The target is adenylyl-sulfate kinase.

Target sequence: MKPFVLWMTGLPCSGKTTIVKDLQRDIPNLAMLDGDELREWFSPKDFSKEARNEHNKRVAHLAKLLLKHGVSSVVSLVSPYMENRKTAREIVGASGQFAECYVKCSLAKCEERDVKGMYAKARKGEIKQFTGIDDPYEAPENADLTIDTEHEPPSESADKIRDFLRSKSLV

Starting minibinder: QSKEAIKSLILDLIKFFLKIFKEHKKEVKERKAAGKADDDDDEDEKDRKFFRRTIPLIIILIKMYKSVANN

Here is the predicted structure of the unmutated complex.
């Protein structure tokens, strides 16, 4: 088995973190690089596009470091811009060991879920530059894997990721 | 995975954290030199917030250490 980086991108509340926790139950030594937690680590209160781009690069460098040491990771980020995801792949640089996963869920469904009230706060203007409300999300056109979390439970999405990883001999 | 491999990972993670901390201190210095640092400039509080932000990475490290230390 080879270590891997699974770069998950999708709208807030698309189900990314729940899926990664499912994967961690049976993929040993799988690190979750969670965007909400990492934002507090690397990006102080500057949410400008430039700060988000730098945050994205730092996460990619951490994923590369883990990969160098044989540790697989799943990046659970919104990662809203195509250039972010392109840059992450370039930084990690490990052909066949980096995969982009588009976690597809409509804005309407993500907002209906709104698990932590973040969409509601963004609609009230209490959160600025919120992806999907007042900051764009650039959906991938050529992701290595697309999963539709709007129409399936998290366990089914996780199984599709497991099947993908097996098809690449990564698990 | 040997204990030496885990030590190498820990050292690289420490270097990664120190690099990010150095970049943080450089950014603060450059903002002050540009006259843009005008709010809460309590550097000790900013440093505490920065180190607190490493907790999730420490959790990753602990999980990996436990996985190998049990062998």

All structures and binding outcomes here are computed predictions, not measurements.

The first variant carries S8L in the binder's first helix, where the serine only grazes target H69. The replacement is predicted to be harmless but brings no gain, so the starting design remains the parent, the best design so far. Although the binder shifts, leucine makes the same marginal contact.

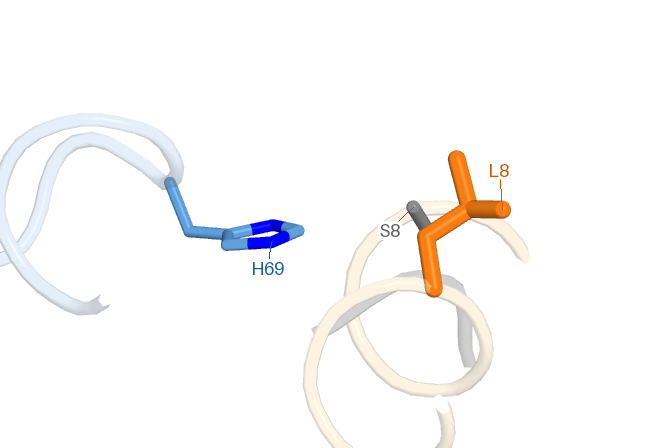
S8L beside target H69, with the old side chain in gray, the new one in orange and the target in blue. Only one of the repeated predictions is pictured each time, with dashes for its possible hydrogen bonds; the discussion ignores those that don't recur across predictions.

D12Y replaces an aspartate that rests against target L65, forms a salt bridge with K68 and hydrogen-bonds to H69. It is predicted to destabilize the complex severely and is dropped. The binder can no longer be placed reliably, plausibly because a bulky, neutral ring cannot reproduce the carboxylate's polar contacts.

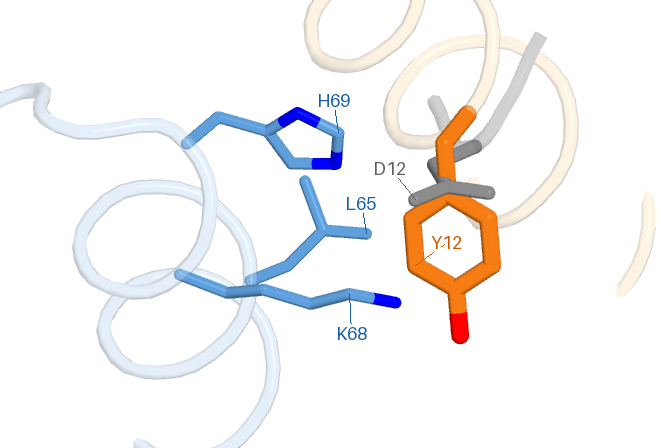
D12Y overlaid on the parent's pose, with target L65, K68 and H69.

S8A+L13D+K63A alters the serine near target H69, a leucine lying against target L65, and a second-helix lysine with no lasting contact. The variant comes out far behind in the prediction and is discarded. No dependable pose emerges. Putting a charge against target L65 is a likely cost, though the three effects cannot be separated.

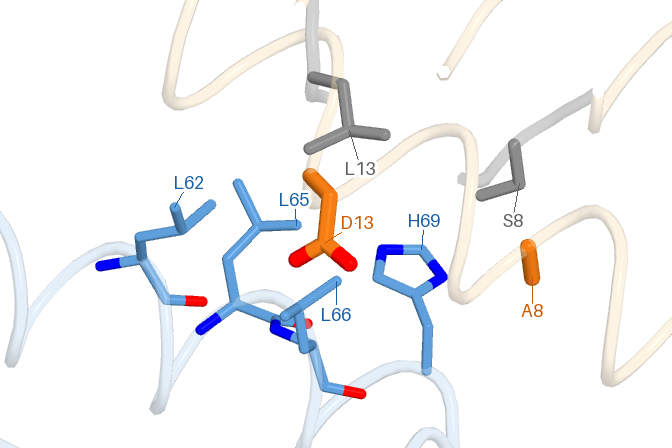
L13D and S8A on the parent's pose, near target L62, L65, L66 and H69.

L13Y+E23F+K63I changes the same leucine and lysine along with binder E23, which pairs with target R58 but also lies near the like-charged target E54. The set is predicted to be highly damaging, and the parent stands. The binding geometry is uncertain; a lost salt bridge and crowding at binder position 13 could both contribute.

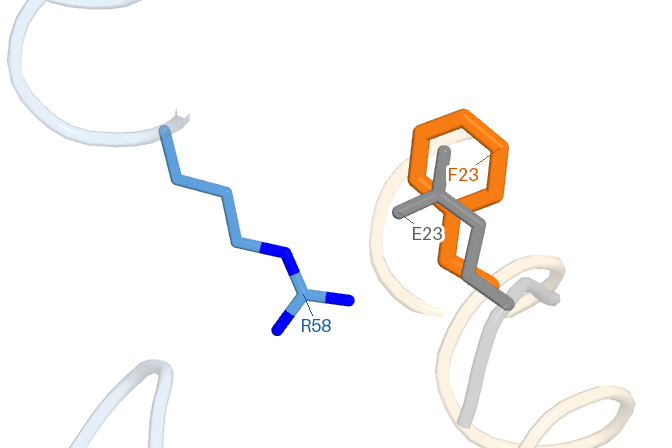
E23F superimposed on the parent's pose, with target R58.

L9H exchanges a first-helix leucine that leans on target H69. The replacement is predicted to be very harmful and is rejected. With no trustworthy pose to inspect, one inference is that histidine is too polar for a position that supplies hydrophobic packing.

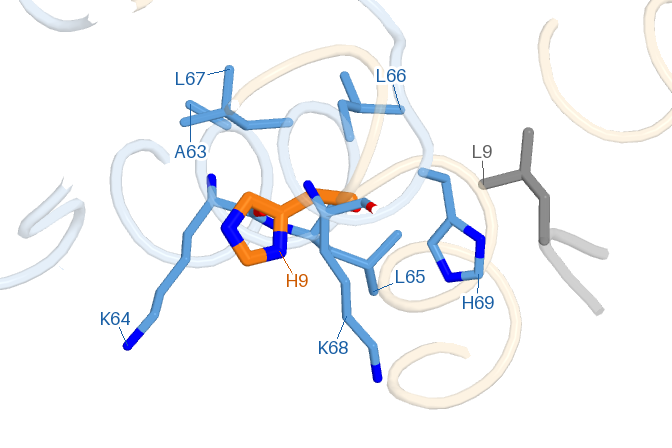
L9H on the parent's pose, alongside target residues A63 through H69.

L13R changes only the binder leucine that meets target L65. It is expected to reduce affinity sharply, so the leucine stays. The model finds no convincing arrangement, probably because arginine's charged tip is costly to bury against a nonpolar side chain.

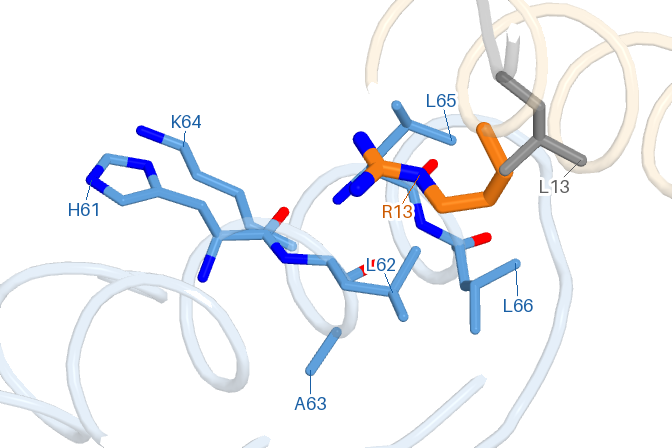
L13R overlaid on the parent's pose, with target residues H61 through L66.

F16L replaces a first-helix ring that spans target H61, L62 and L65. This variant comes out behind in the prediction and is set aside. Its contacts are uncertain, but leucine is also hydrophobic, which suggests that the ring's size or flat shape matters here.

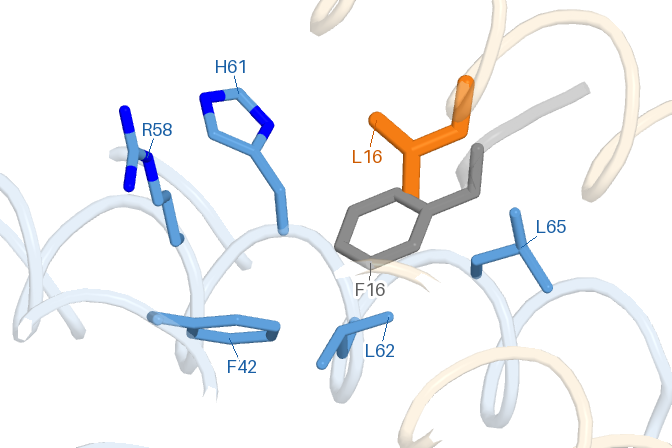
F16L among target F42, R58, H61, L62 and L65.

L9D+I20E+E23R acts along the first helix, where L9 touches target H69, I20 sits against target F42 and R58, and E23 pairs with that same arginine. The combination is predicted to destabilize the complex and is not kept. No clear pose results. Two nonpolar contacts become acidic and a salt bridge becomes a potential repulsion, any of which might be responsible.

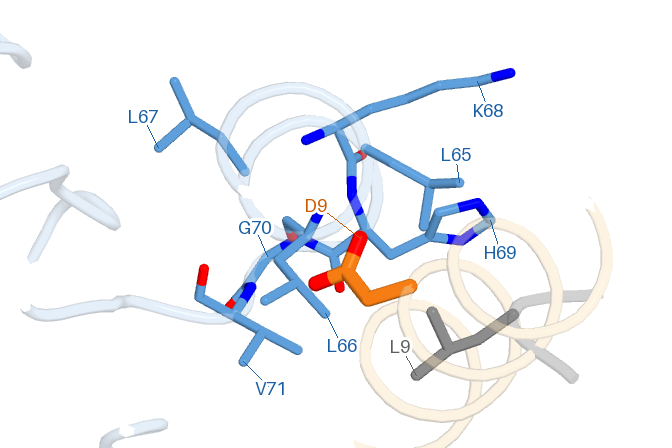
L9D on the parent's pose, beside target residues L65 through V71.

In L13F+F16I+E27D, the first two positions cover target H61, L62 and L65 between them, while binder E27 just reaches target R58. The variant is predicted to be harmful, leaving the parent unchanged. Its placement is unresolved. Moving the aromatic ring along the helix may spoil the fit to this patch, although no replacement is tested alone.

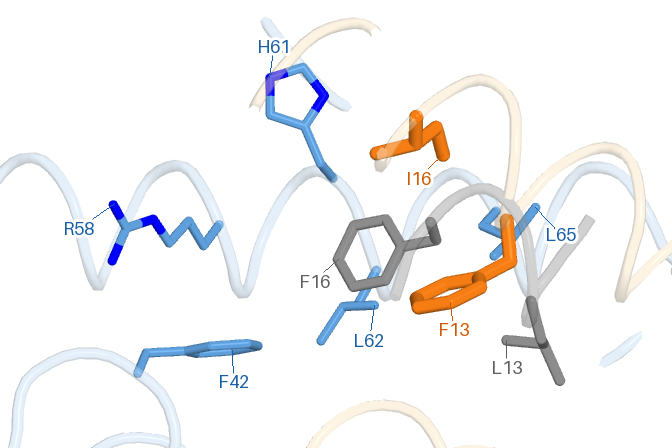
F16I and L13F with target F42, R58, H61, L62 and L65.

I60P affects a second-helix isoleucine that makes no consistent contact with the target. It is predicted to be tolerated, without benefit, and is not adopted. The pose moves, and proline also stays clear of the target. Proline usually strains a helix, and the contacts do not explain why no penalty appears.

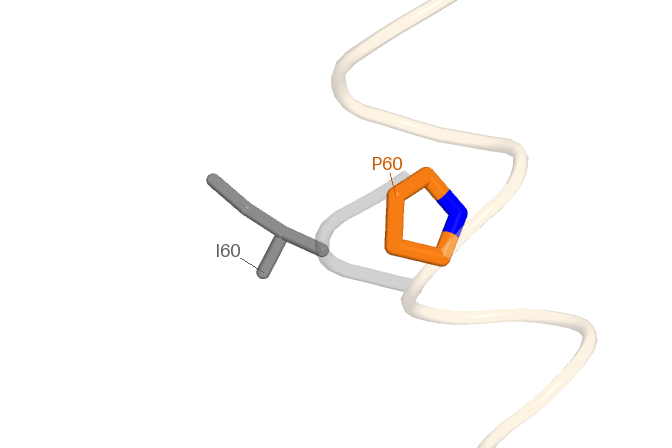
I60P with the old binder laid onto the new pose and no target residue close enough to draw.

S67A lies near the end of the second helix, where the serine has no steady partner on the target. The variant comes out level in the prediction, so the parent is retained. Alanine gains no partner either, which probably accounts for the indifference.

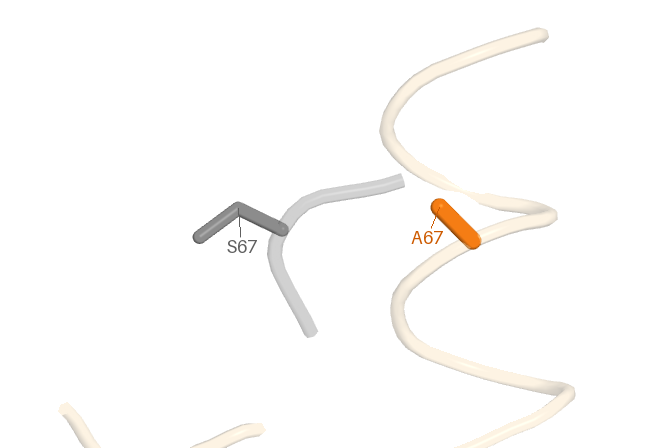
S67A with the old binder superimposed on the new pose and no target residue in drawing range.

F50Q replaces a second-helix phenylalanine that only brushes target W41. It is predicted to be helpful, and the variant becomes the parent. Glutamine lightly touches target W41, F42, S43 and P44. As the binder repositions, its R53 gains a salt bridge with target E40 and its T54 hydrogen-bonds to the backbone of target W41. The benefit may come from these neighbors more than from the glutamine's own contacts.

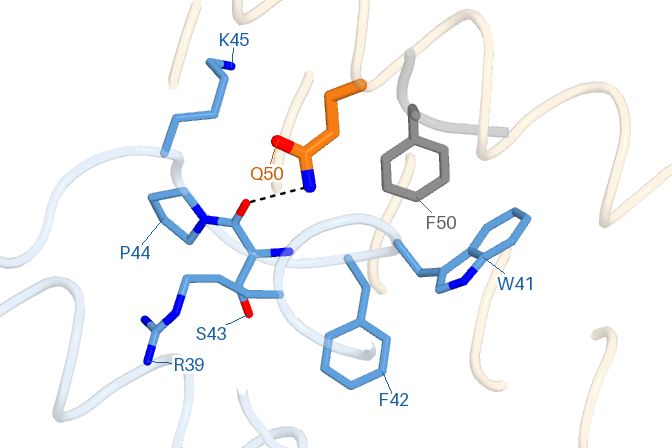
F50Q near target R39 and the stretch from W41 to K45.

L9F changes the binder leucine resting on target H69. The replacement is predicted to stabilize the complex and is carried forward. Phenylalanine keeps that contact and also reaches target L65 and L66, so a larger nonpolar surface seems to fill this site better. The pose adjusts again: binder L61, M64 and Y65 now meet target L66, A31 and H69, respectively, while the hydrogen bond from binder T54 is lost.

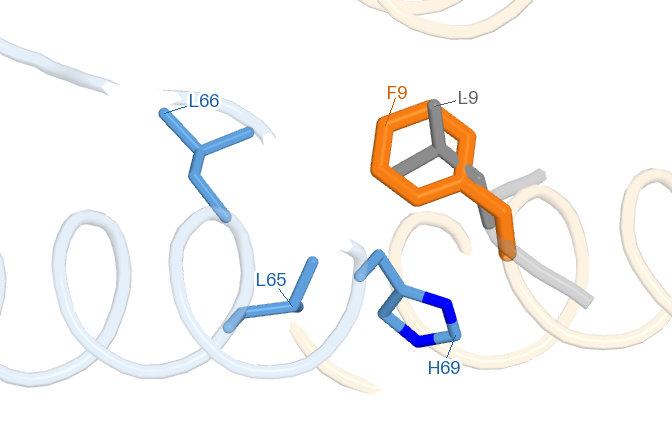
L9F against target L65, L66 and H69.

V68A shortens a valine near the binder's C-terminus that contacts target N29. It is predicted to be harmless, with no advantage, and the parent keeps valine. Alanine still lies against N29, suggesting that the extra methyl groups add little.

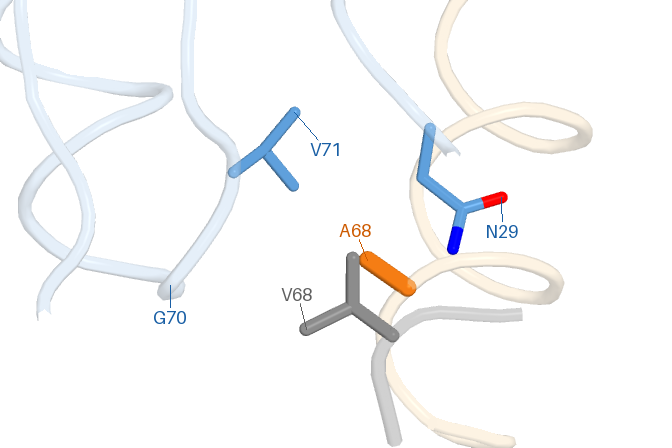
V68A with target N29, G70 and V71.

F9D replaces the ring that now covers target L65, L66 and H69. It is predicted to be severely damaging, and phenylalanine stays. The binder has no well-defined placement. Aspartate presumably gives up the packing while forcing a charge against two leucines, in line with the result for histidine here.

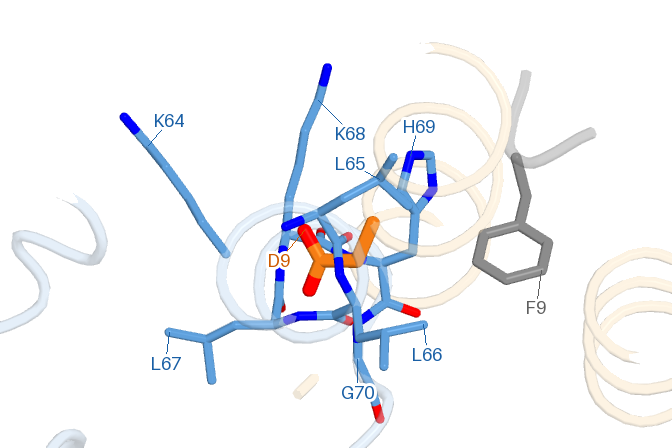
F9D overlaid on the parent's pose, with target residues K64 through G70.

M64K changes a second-helix methionine nestled against target L30 and A31. It is expected to enhance affinity and joins the parent. Lysine lies along target N29, L30 and A31 and hydrogen-bonds to the backbone of P28 and L30. Its hydrocarbon stem appears to preserve methionine's packing, while its amine can satisfy carbonyls exposed by the target loop.

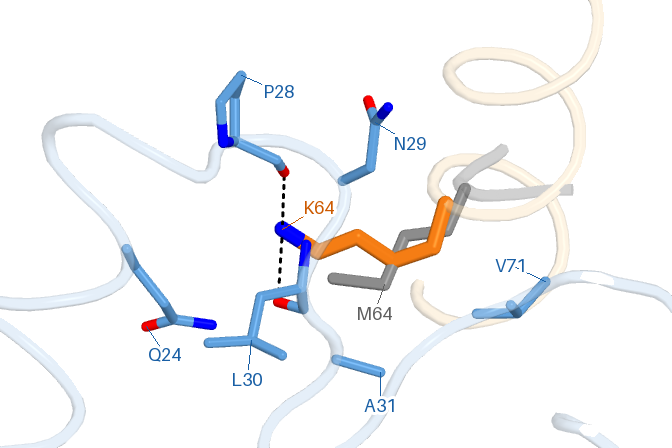
M64K beside target Q24, P28, N29, L30, A31 and V71.

D12E+Q50F+R53K involves both helices. In the parent, D12 engages target L65, K68 and H69, while Q50 and R53 each touch target W41 and form a backbone-mediated hydrogen bond with it. The variant comes out ahead in the prediction and becomes the parent. Binder E12 keeps the aspartate's interactions, F50 settles against target F42, and K53 stays against W41. The hydrogen bonds to W41 disappear, as do binder F16's contact with target L65 and binder K64's hydrogen bond to target L30. Phenylalanine may suit position 50 now that the pose has moved, but no single replacement can take the credit.

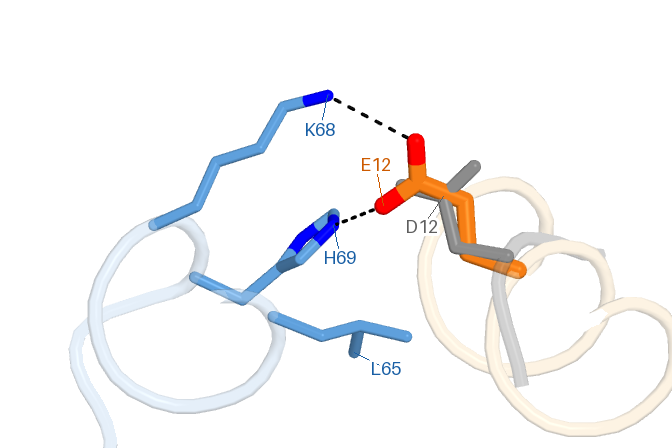
D12E with target L65, K68 and H69.

This last parent is the best design overall and comes out far ahead of the start in the prediction, with a confidently modeled interface. It carries L9F+D12E+R53K+M64K, position 50 having returned to phenylalanine.

Final sequence: QSKEAIKSFILELIKFFLKIFKEHKKEVKERKAAGKADDDDDEDEKDRKFFRKTIPLIIILIKKYKSVANN

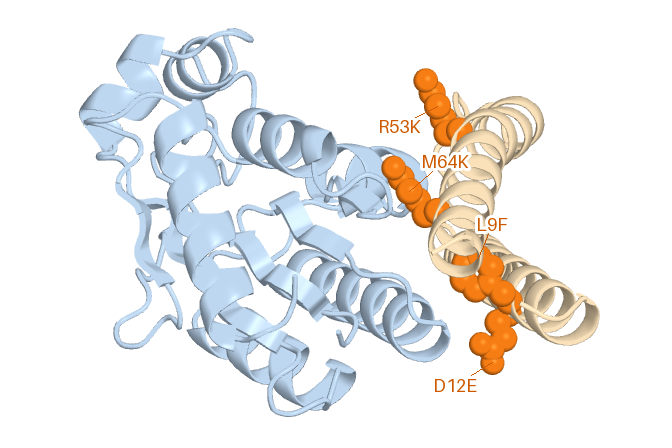
The final complex, with the target in pale blue, the binder in pale orange and side chains that differ from the start as orange spheres.

The predictions favor a binder that lays a hydrophobic face on the target helix bearing H61, L62, L65, L66 and H69, with phenylalanine at binder positions 9 and 16 and leucine at 13. Acidic residues border that face: aspartate or glutamate at 12 serves target K68 and H69, and glutamate at 23, changed only in combinations, pairs with target R58. Lysine is preferred to methionine at 64, where it can both pack and hydrogen-bond along the target loop around N29.

In the final model, binder F17, I20 and F50 cover target F42, binder K53 and L57 cover target W41, and binder L61 and Y65 meet target L66 and H69. Binder D38 and K49 add salt bridges to target K45 and E40. Most of these positions are never tested alone, and the preference at 50 may depend on the pose.

The predictions disfavor polar or charged side chains at binder positions 9 and 13, a smaller aliphatic residue at 16, and tyrosine in place of the acid at 12. The single replacements tried at 8, 60, 67 and 68 make little predicted difference.